The target is a W2 domain-containing protein from Mortierellaceae, possibly just one domain of it.

Target sequence: MAREIKTRSKLLKRFVTTEKHQRALLGGFERAIVESKTLMQKAPLILKAFYDNDIVDEEVILKWGEKPTKKYVSRESAKDVRTRVEPFLRWLAEAEEDSDEDSDEE

Starting minibinder: QSAEELISMLLSEGSSLARRFVNIAIDFADKTAKYFASDEDEDDDDDEEDEVDENLSDEEIAAGRRRALLIILAAYLLIYSIVRALNNASSVSQ

Modelled complex:
């Protein structure tokens, strides 16, 4: 189970090498998530796995979260997905902020 | 790793979700082929109509489609594994 996720993460990372690829991957994520309630319910955890396995950079995820677009799904669906994952986006933004403060020697 | 191999891996899961992922992935690749074929990096509002570079060859579009298909099939394989893992954990905690 964890090994399969790691193996499939490595496979994906062979093809996702640029920010353009990461943005398109998030678009494909949106298209998959809107296909079922089960996927919508798990969306924050799926997106967290993308972050944890270094598939999509933090700054790309945060930029994606700020601007719902109609490029891949309807704008309403794009907003729904971002609303669903908002707790993760907030956690991610706060983690970066706290990390910077904790690294200061004062 | 080829797109045909990734499709086979998804279909071997034997679920309607995996088959739906294959269909969605093909549709995604078809709709984003030109995006991947062109070096455009669109920072503008996506509501604006994309201006298609009519200089793109059939070969460039086909390569773009192949890249898009590989990315999204690999992504859907990963998503499928994550969902299966979460469903197993859910049966324990919920």
């Amino acid at each position: 189970m964890a090994r399969e996720i790691k193996t499939r993460s490595k496979l994906l990372k062979r093809f996702v090498t640029t920010e353009k690829h990461q943005r398109a991957l998030l678009g494909g994520f949106e298209r998959a998530i809107v296909e079922s309630k089960t996927l919508m319910q798990k969306a924050p955890l799926i997106l967290k796995a993308f972050y944890d396995n270094d598939i999509v950079d933090e700054e790309v995820i945060l930029k994606w979260g700020e601007k719902p677009t109609k490029k891949y799904v309807s704008r309403e669906s794009a907003k729904d997905v971002r609303t669903r994952v908002e707790p993760f986006l907030r956690w991610l933004a706060e983690a970066e902020e706290d990390s910077d403060e904790d690294s200061d020697e004062e | 790793q080829s797109a045909e191999e990734l499709i086979s891996m998804l279909l071997s899961e034997g679920s309607s979700l995996a088959r739906r992922f294959v269909n969605i992935a093909i549709d995604f690749a078809d709709k984003t082929a030109k995006y991947f074929a062109s070096d455009e990096d669109e920072d503008d509002d996506d509501d604006e109509e994309d201006e298609v570079d009519e200089n793109l060859s059939d070969e460039e579009i086909a390569a773009g489609r192949r890249r898009a298909l590989l990315i999204i099939l690999a992504a859907y394989l990963l998503i499928y594994s994550i969902v299966r893992a979460l469903n197993n954990a859910s049966s324990v905690s919920q």

All structures and binding changes here are computed predictions, not laboratory measurements.

## Candidate 1

In the starting binder, our baseline, I71 touches target F15, V16 and H21, and A74 touches target L11, L12 and F15. Binder F36 meets target H21 and A24, while D47 grazes target K70. Is predicted binding weaker or stronger with F36L/D47R/I71Y/A74S?

Much weaker. Y71 hydrogen-bonds to target H21, but S74 keeps only target L12. A polar serine may suit this greasy patch poorly, though no edit is tested alone.

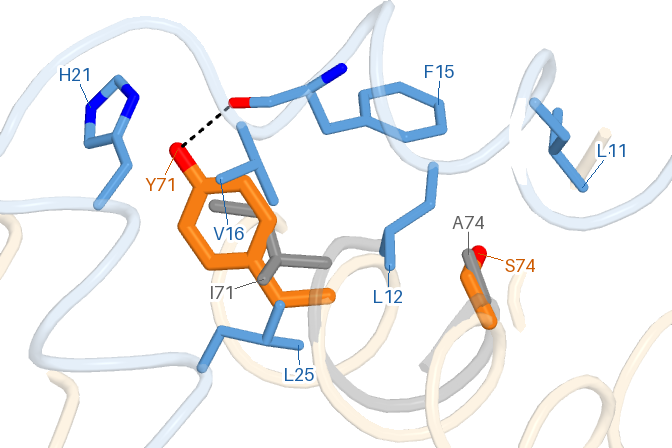
I71Y/A74S near target L11, L12, F15 and H21, with old side chains gray, new ones orange and target residues blue. Only one of the repeated predictions is pictured each time, with dashes for its possible hydrogen bonds; the description keeps to bonds found in a majority of the models.

## Candidate 2

In the binder's third helix, L77 lies against target R8 and A85 against target M1. How is modelled binding affected by L77A/A85E?

It isn't, really. E85 adds a hydrogen bond to the target's M1 backbone. A77 still holds target R8 through its own backbone, which may make the leucine dispensable.

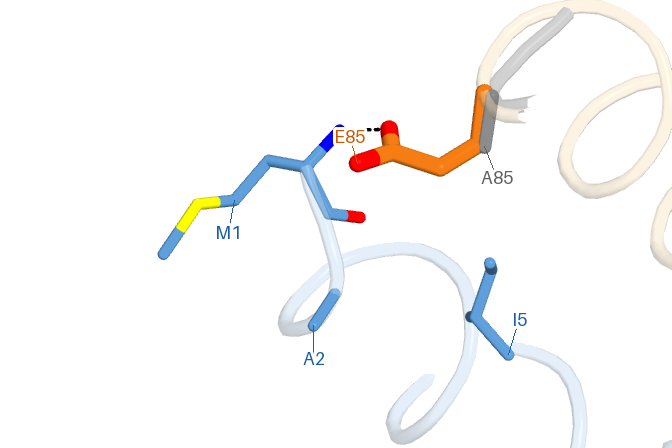
A85E beside target M1, A2 and I5.

## Candidate 3

Binder I82 nestles among target I5, I46 and A49, and loop residue D44 brushes target K67. Is the binder predicted to be worse than the baseline after D44L/I82L?

No, it fares about the same. L44 makes no lasting contact, and L82 keeps the same partners, as suits a similarly sized hydrophobic residue.

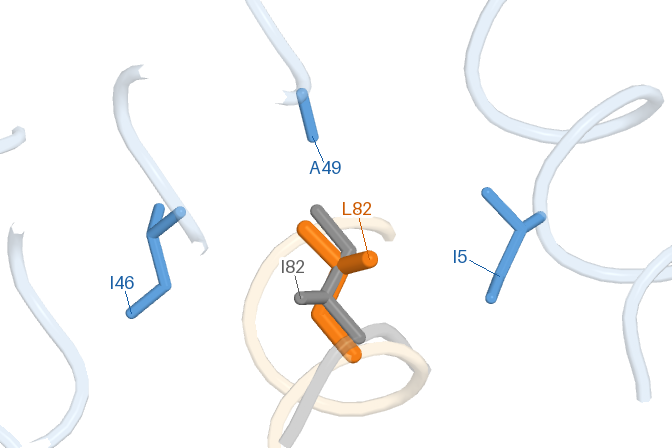
I82L among target I5, I46 and A49.

## Candidate 4

Binder Y35 holds target K20, A75 touches target L12 and L25, L78 meets target I5, R8 and F50, and S81 hydrogen-bonds to target E4 and R8. What is Y35F/A75G/L78F/S81A expected to do to binding?

Likely nothing. F35 keeps its backbone bond, G75 loosens and A81 loses the hydrogen bonds. F78 reaches further, to target S9, L12, A49, N53 and I55, so gains and losses may cancel.

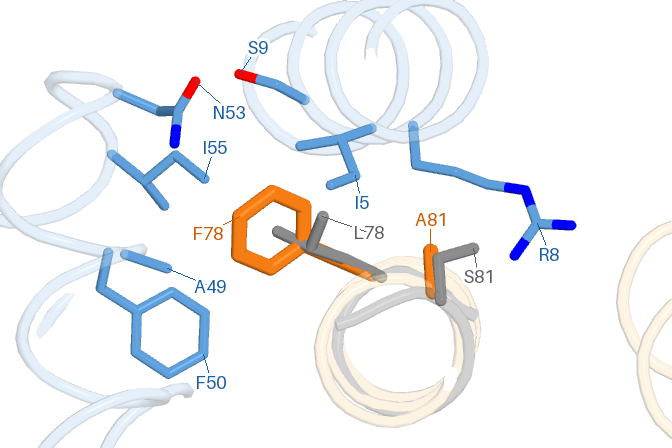
L78F/S81A near target R8, F50, N53 and I55.

## Candidate 5

Binder E40 bonds through its backbone to target K20, and L78 again starts against target I5, R8 and F50. Weaker or stronger in the model: the binder with E40D/L78F?

Neither. D40 lets go, while F78 spreads across the pocket again. There seems to be room for a ring, without a clear reward.

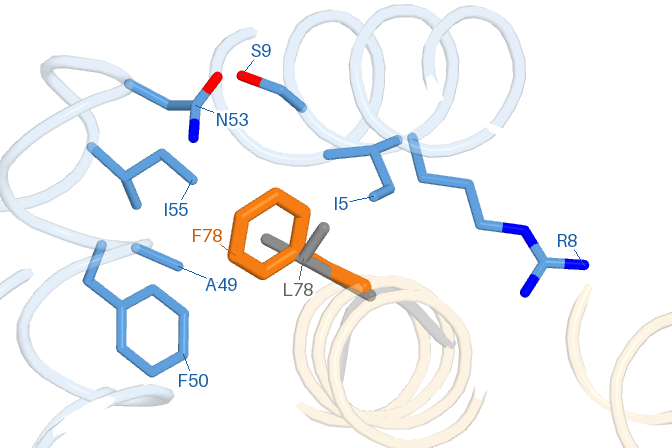
L78F near target I5, R8, F50 and I55.

## Candidate 6

Binder Y76 rests on target G28 and A32, hydrogen-bonding to the G28 backbone. Binder K31 sits near like-charged target R31, D46 touches target T69, and L70 touches target F15. How does K31Q/D46F/L70Y/Y76M affect predicted binding?

Negatively. Q31 hydrogen-bonds to target R31, F46 finds target K71 and Y70 keeps its partner, but M76 only skims target A32. Losing tyrosine's ring and hydroxyl may outweigh the gains.

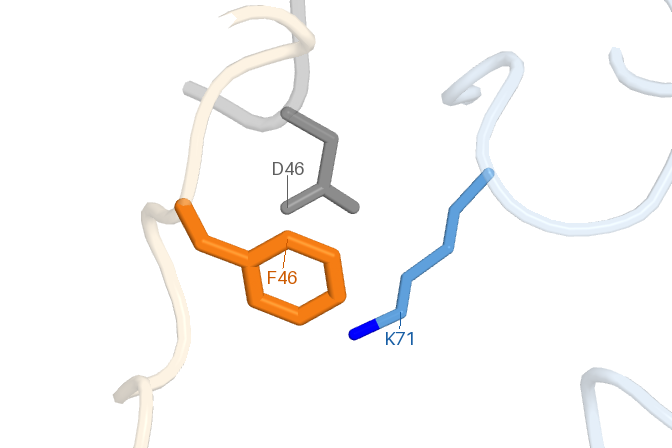
D46F beside target K71, with the old binder laid onto the new pose.

## Candidate 7

In the binder's second helix, F21 presses on target A32 and L39, while T32 hardly reaches target Y72. Is the modelled binder worse than the baseline after F21L/T32H?

No, it is predicted to bind better, and both edits join the baseline. H32 settles against target Y72, plausibly a favorable meeting of rings. L21 touches less, but binder L17 and I79 now reach target L39. Either edit could be responsible.

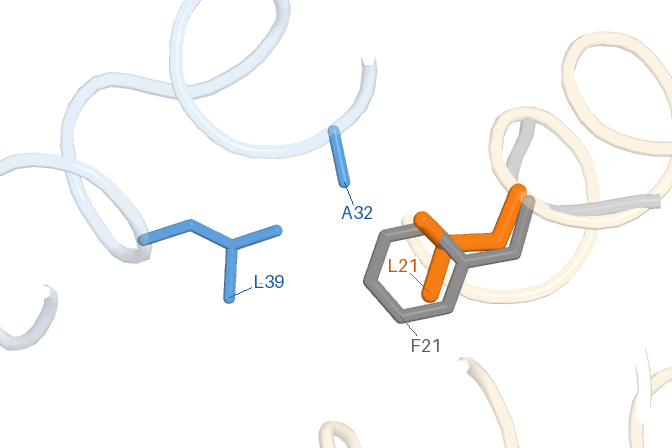
F21L beside target A32 and L39.

## Candidate 8

Binder D27 forms a salt bridge with target R31. Binder A75, L78 and I79 cover a hydrophobic surface including target L12, L25, I46 and F50. What is D27L/A75D/L78I/I79V predicted to do to binding?

Diminish it greatly. The bridge disappears, I78 leaves target F50, and V79 keeps its partners. D75 puts a charge against target L25, probably costly because that greasy neighbor cannot replace the water around a carboxylate.

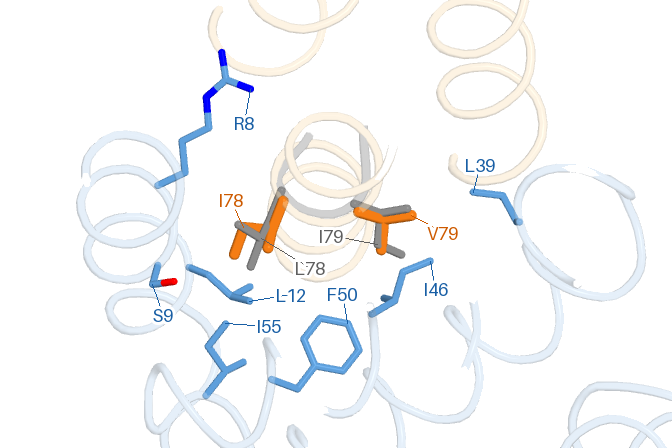
L78I/I79V near target L12, I46, F50 and I55.

## Candidate 9

Binder F36 leans on target H21 and A24, E42 bonds through its backbone to target R23, E60 has no steady partner, and S81 hydrogen-bonds to target E4 and R8. Is computed binding weaker or stronger with F36L/E42V/E60Q/S81A?

Stronger, and all these edits enter the baseline. A81 fits against target E4 and R8, V42 keeps the backbone bond, L36 touches less and Q60 stays free. Binder R20 regains a salt bridge with target E35. The cause is unclear, since F36L and S81A both appeared earlier in candidates that gained nothing.

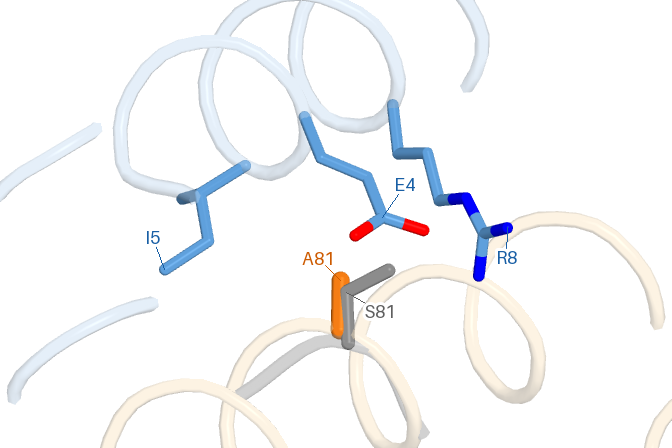
S81A beside target E4, I5 and R8.

## Candidate 10

Binder F28 covers target A24, G27, G28 and Y72, and I79 meets target I46 and F50. Binder S38 bonds to target K20, and M9 grazes target R8. How is predicted binding affected by M9L/F28L/S38A/I79Y?

Very negatively. L9 and A38 change little, but L28 abandons its patch for target R31, and Y79 extends to target F29 and A32. Glycines leave a flat surface that probably suits the lost ring, and the tyrosine may crowd its site.

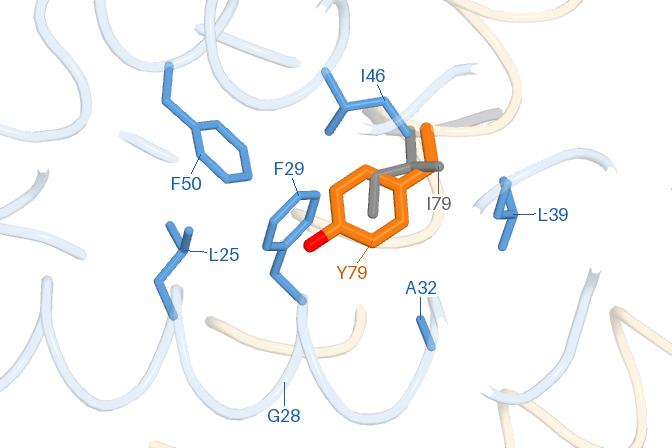
I79Y near target F29, A32, I46 and F50.

## Candidate 11

Binder I24 touches target R31 and E35, D46 pairs with target R75, I71 contacts target F15, V16, H21 and L25, and A81 meets target E4 and R8. Is the binder predicted to be worse than the baseline after I24W/D46Y/I71L/A81Q?

Yes, far worse. W24 shifts toward target G28 and Y72, L71 loses target F15, and Q81 makes only glancing contact. The salt bridges from binder positions 27 and 46 vanish. The bulky tryptophan may displace binder F28, which loses part of its patch.

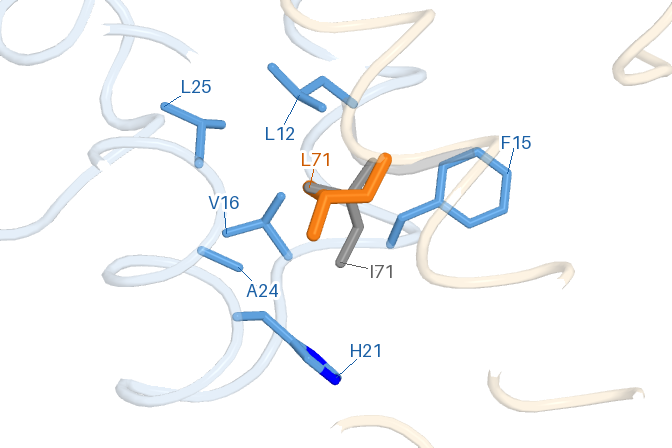
I71L near target F15, V16, H21 and L25.

## Candidate 12

Binder D41 pairs with target R23 but lies near like-charged target E19. Binder D45 and N87 brush target K67 and K42 respectively, and A81 meets target E4 and R8. What is D41E/D45F/A81G/N87F expected to do to binding?

Likely nothing. E41 and F87 disengage, while F45 and G81 make only faint contact. These side chains apparently carry little of the interface.

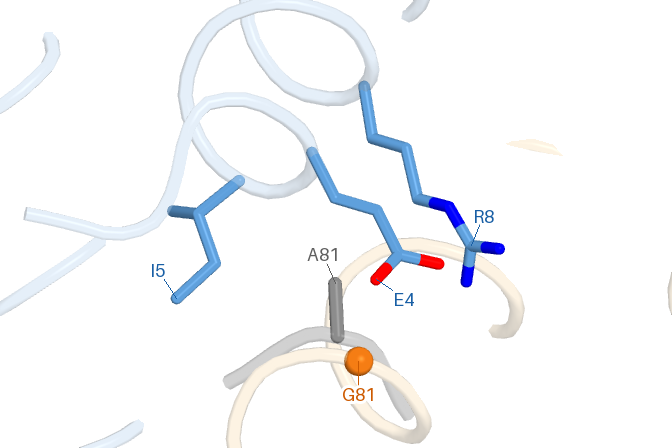
A81G near target E4, I5 and R8.

## Candidate 13

Binder S38 bonds through its backbone to target K20, and I72 lightly touches target A24, L25 and G28. Weaker or stronger in the model: the binder with S38G/I72R?

Much weaker. The complex cannot be placed reliably, so new contacts are unknown. A long, charged arginine may not fit this nonpolar spot, though glycine could also loosen the loop.

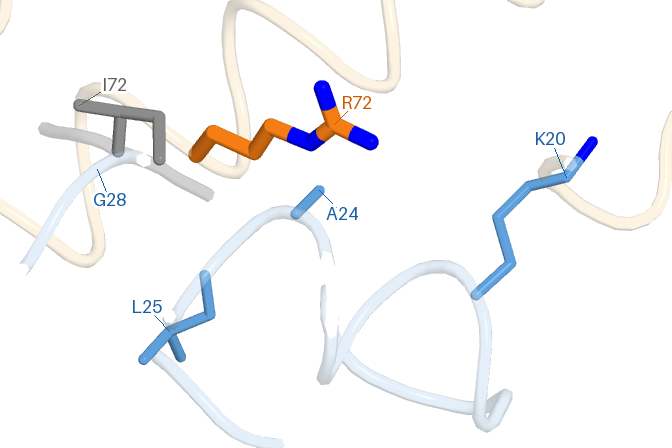
I72R near target A24, L25 and G28, with the variant laid onto the earlier design's pose.

## Candidate 14

Binder loop residues D43 and E54 have no lasting target partners. How does D43E/E54A affect computed binding?

It doesn't, really. Neither replacement finds a partner, which probably explains the indifference.

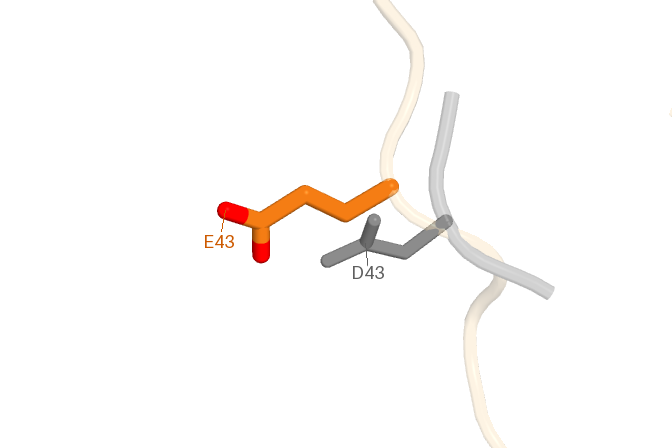
D43E, with no target residue close enough to draw.

## Candidate 15

Binder H32 rests on target K71 and Y72, A75 on target L12 and L25, L78 in the pocket by target F50, and V83 on target K42. Is the modelled binder worse than the baseline after H32D/A75F/L78Y/V83W?

Yes, by a wide margin. D32 and Y78 form hydrogen bonds, W83 adds target T38, and F75 reaches target G28, F29, I46 and F50. Yet binder Y76 and I79 lose packing, suggesting that F75 crowds its neighbors.

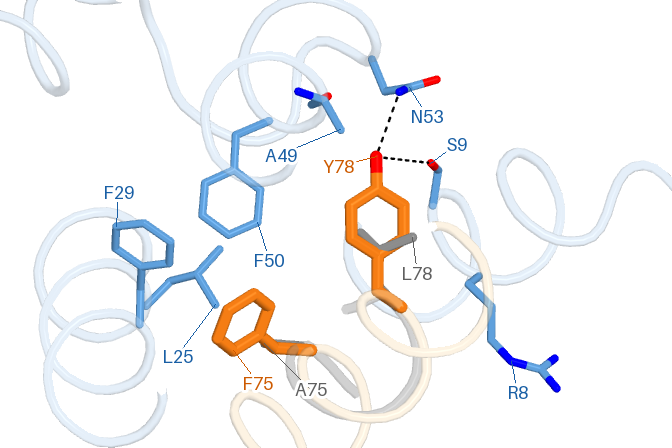
L78Y/A75F near target S9, L25, F29, F50 and N53.

## Candidate 16

Binder D43 has no steady partner, and A75 sits against target L12 and L25. What is D43E/A75G predicted to do to binding?

Likely nothing. E43 stays free and G75 barely reaches those leucines. Smallness seems to matter more here than alanine's methyl group.

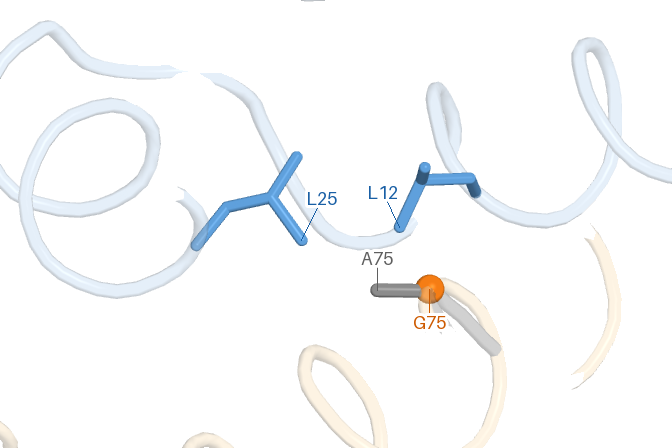
A75G beside target L12 and L25.

## Candidate 17

Binder V52 and V92 lie in loops without stable target contact. Is predicted binding weaker or stronger with V52A/V92D?

Neither. Both replacements stay off the interface, where even a new charge seems harmless.

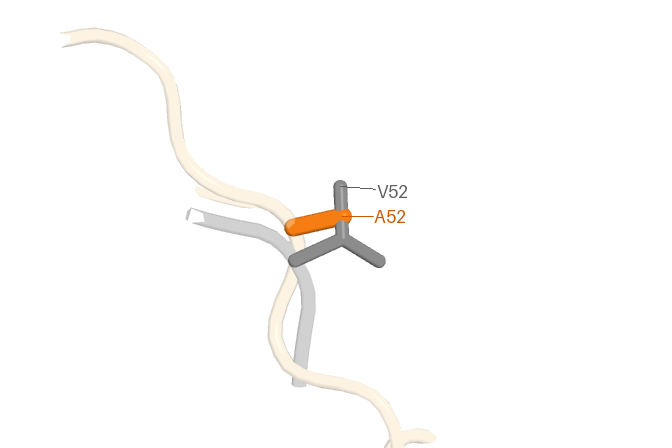
V52A, with no target residue near enough to show.

## Candidate 18

Binder A75 touches target L12 and L25, and L78 meets target I5, R8, F50 and I55. Binder D45 and Y80 skim target K67 and R8 respectively. How is modelled binding affected by D45N/A75S/L78Y/Y80W?

Hardly at all. N45 settles on target K67, W80 stays marginal, and S75 keeps both leucines. Y78 hydrogen-bonds to target N53 and the A49 backbone. Its acceptance here suggests that other edits drove candidate 15's loss.

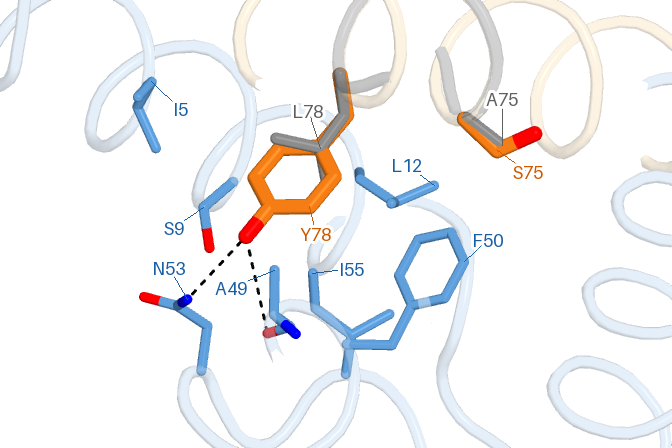
L78Y/A75S near target L12, A49, F50 and N53.

## What the predictions favor

The best design is candidate 9, which carries F21L/T32H/F36L/E42V/E60Q/S81A and has a confidently predicted interface.

Final sequence: QSAEELISMLLSEGSSLARRLVNIAIDFADKHAKYLASDEDVDDDDDEEDEVDENLSDEQIAAGRRRALLIILAAYLLIYAIVRALNNASSVSQ

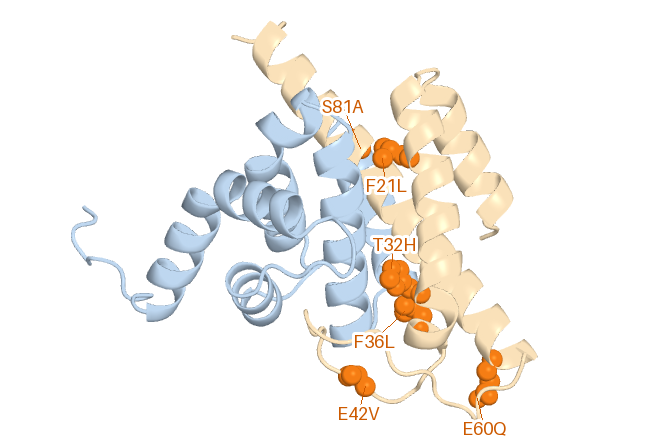
The final complex, with the target pale blue, the binder pale orange and side chains that differ from the start as orange spheres.

Because edits came in groups, each preference is an inference. The predictions favor a hydrophobic face on the binder's third helix. Binder I71 and A74 cover the patch around target F15, while L78, I79 and I82 cover the one around target I5, I46 and F50. Position 78 accepts aromatic rings and 82 accepts leucine, but every candidate replacing I71, I72, A74 or I79 fares much worse. Binder positions 75 and 81 suit small residues: alanine, glycine or serine.

Binder rings appear useful at F28 and Y76, around target G28, and at H32, against target Y72. At the edges, the models support keeping binder D27 and D46 opposite target R31 and R75, whereas binder positions 43, 52, 54 and 92 tolerate change.

Avoid charge at binder positions 72 and 75, and added bulk at 24, 75, 79 and 81. Extra contacts or hydrogen bonds do not in themselves improve predicted binding.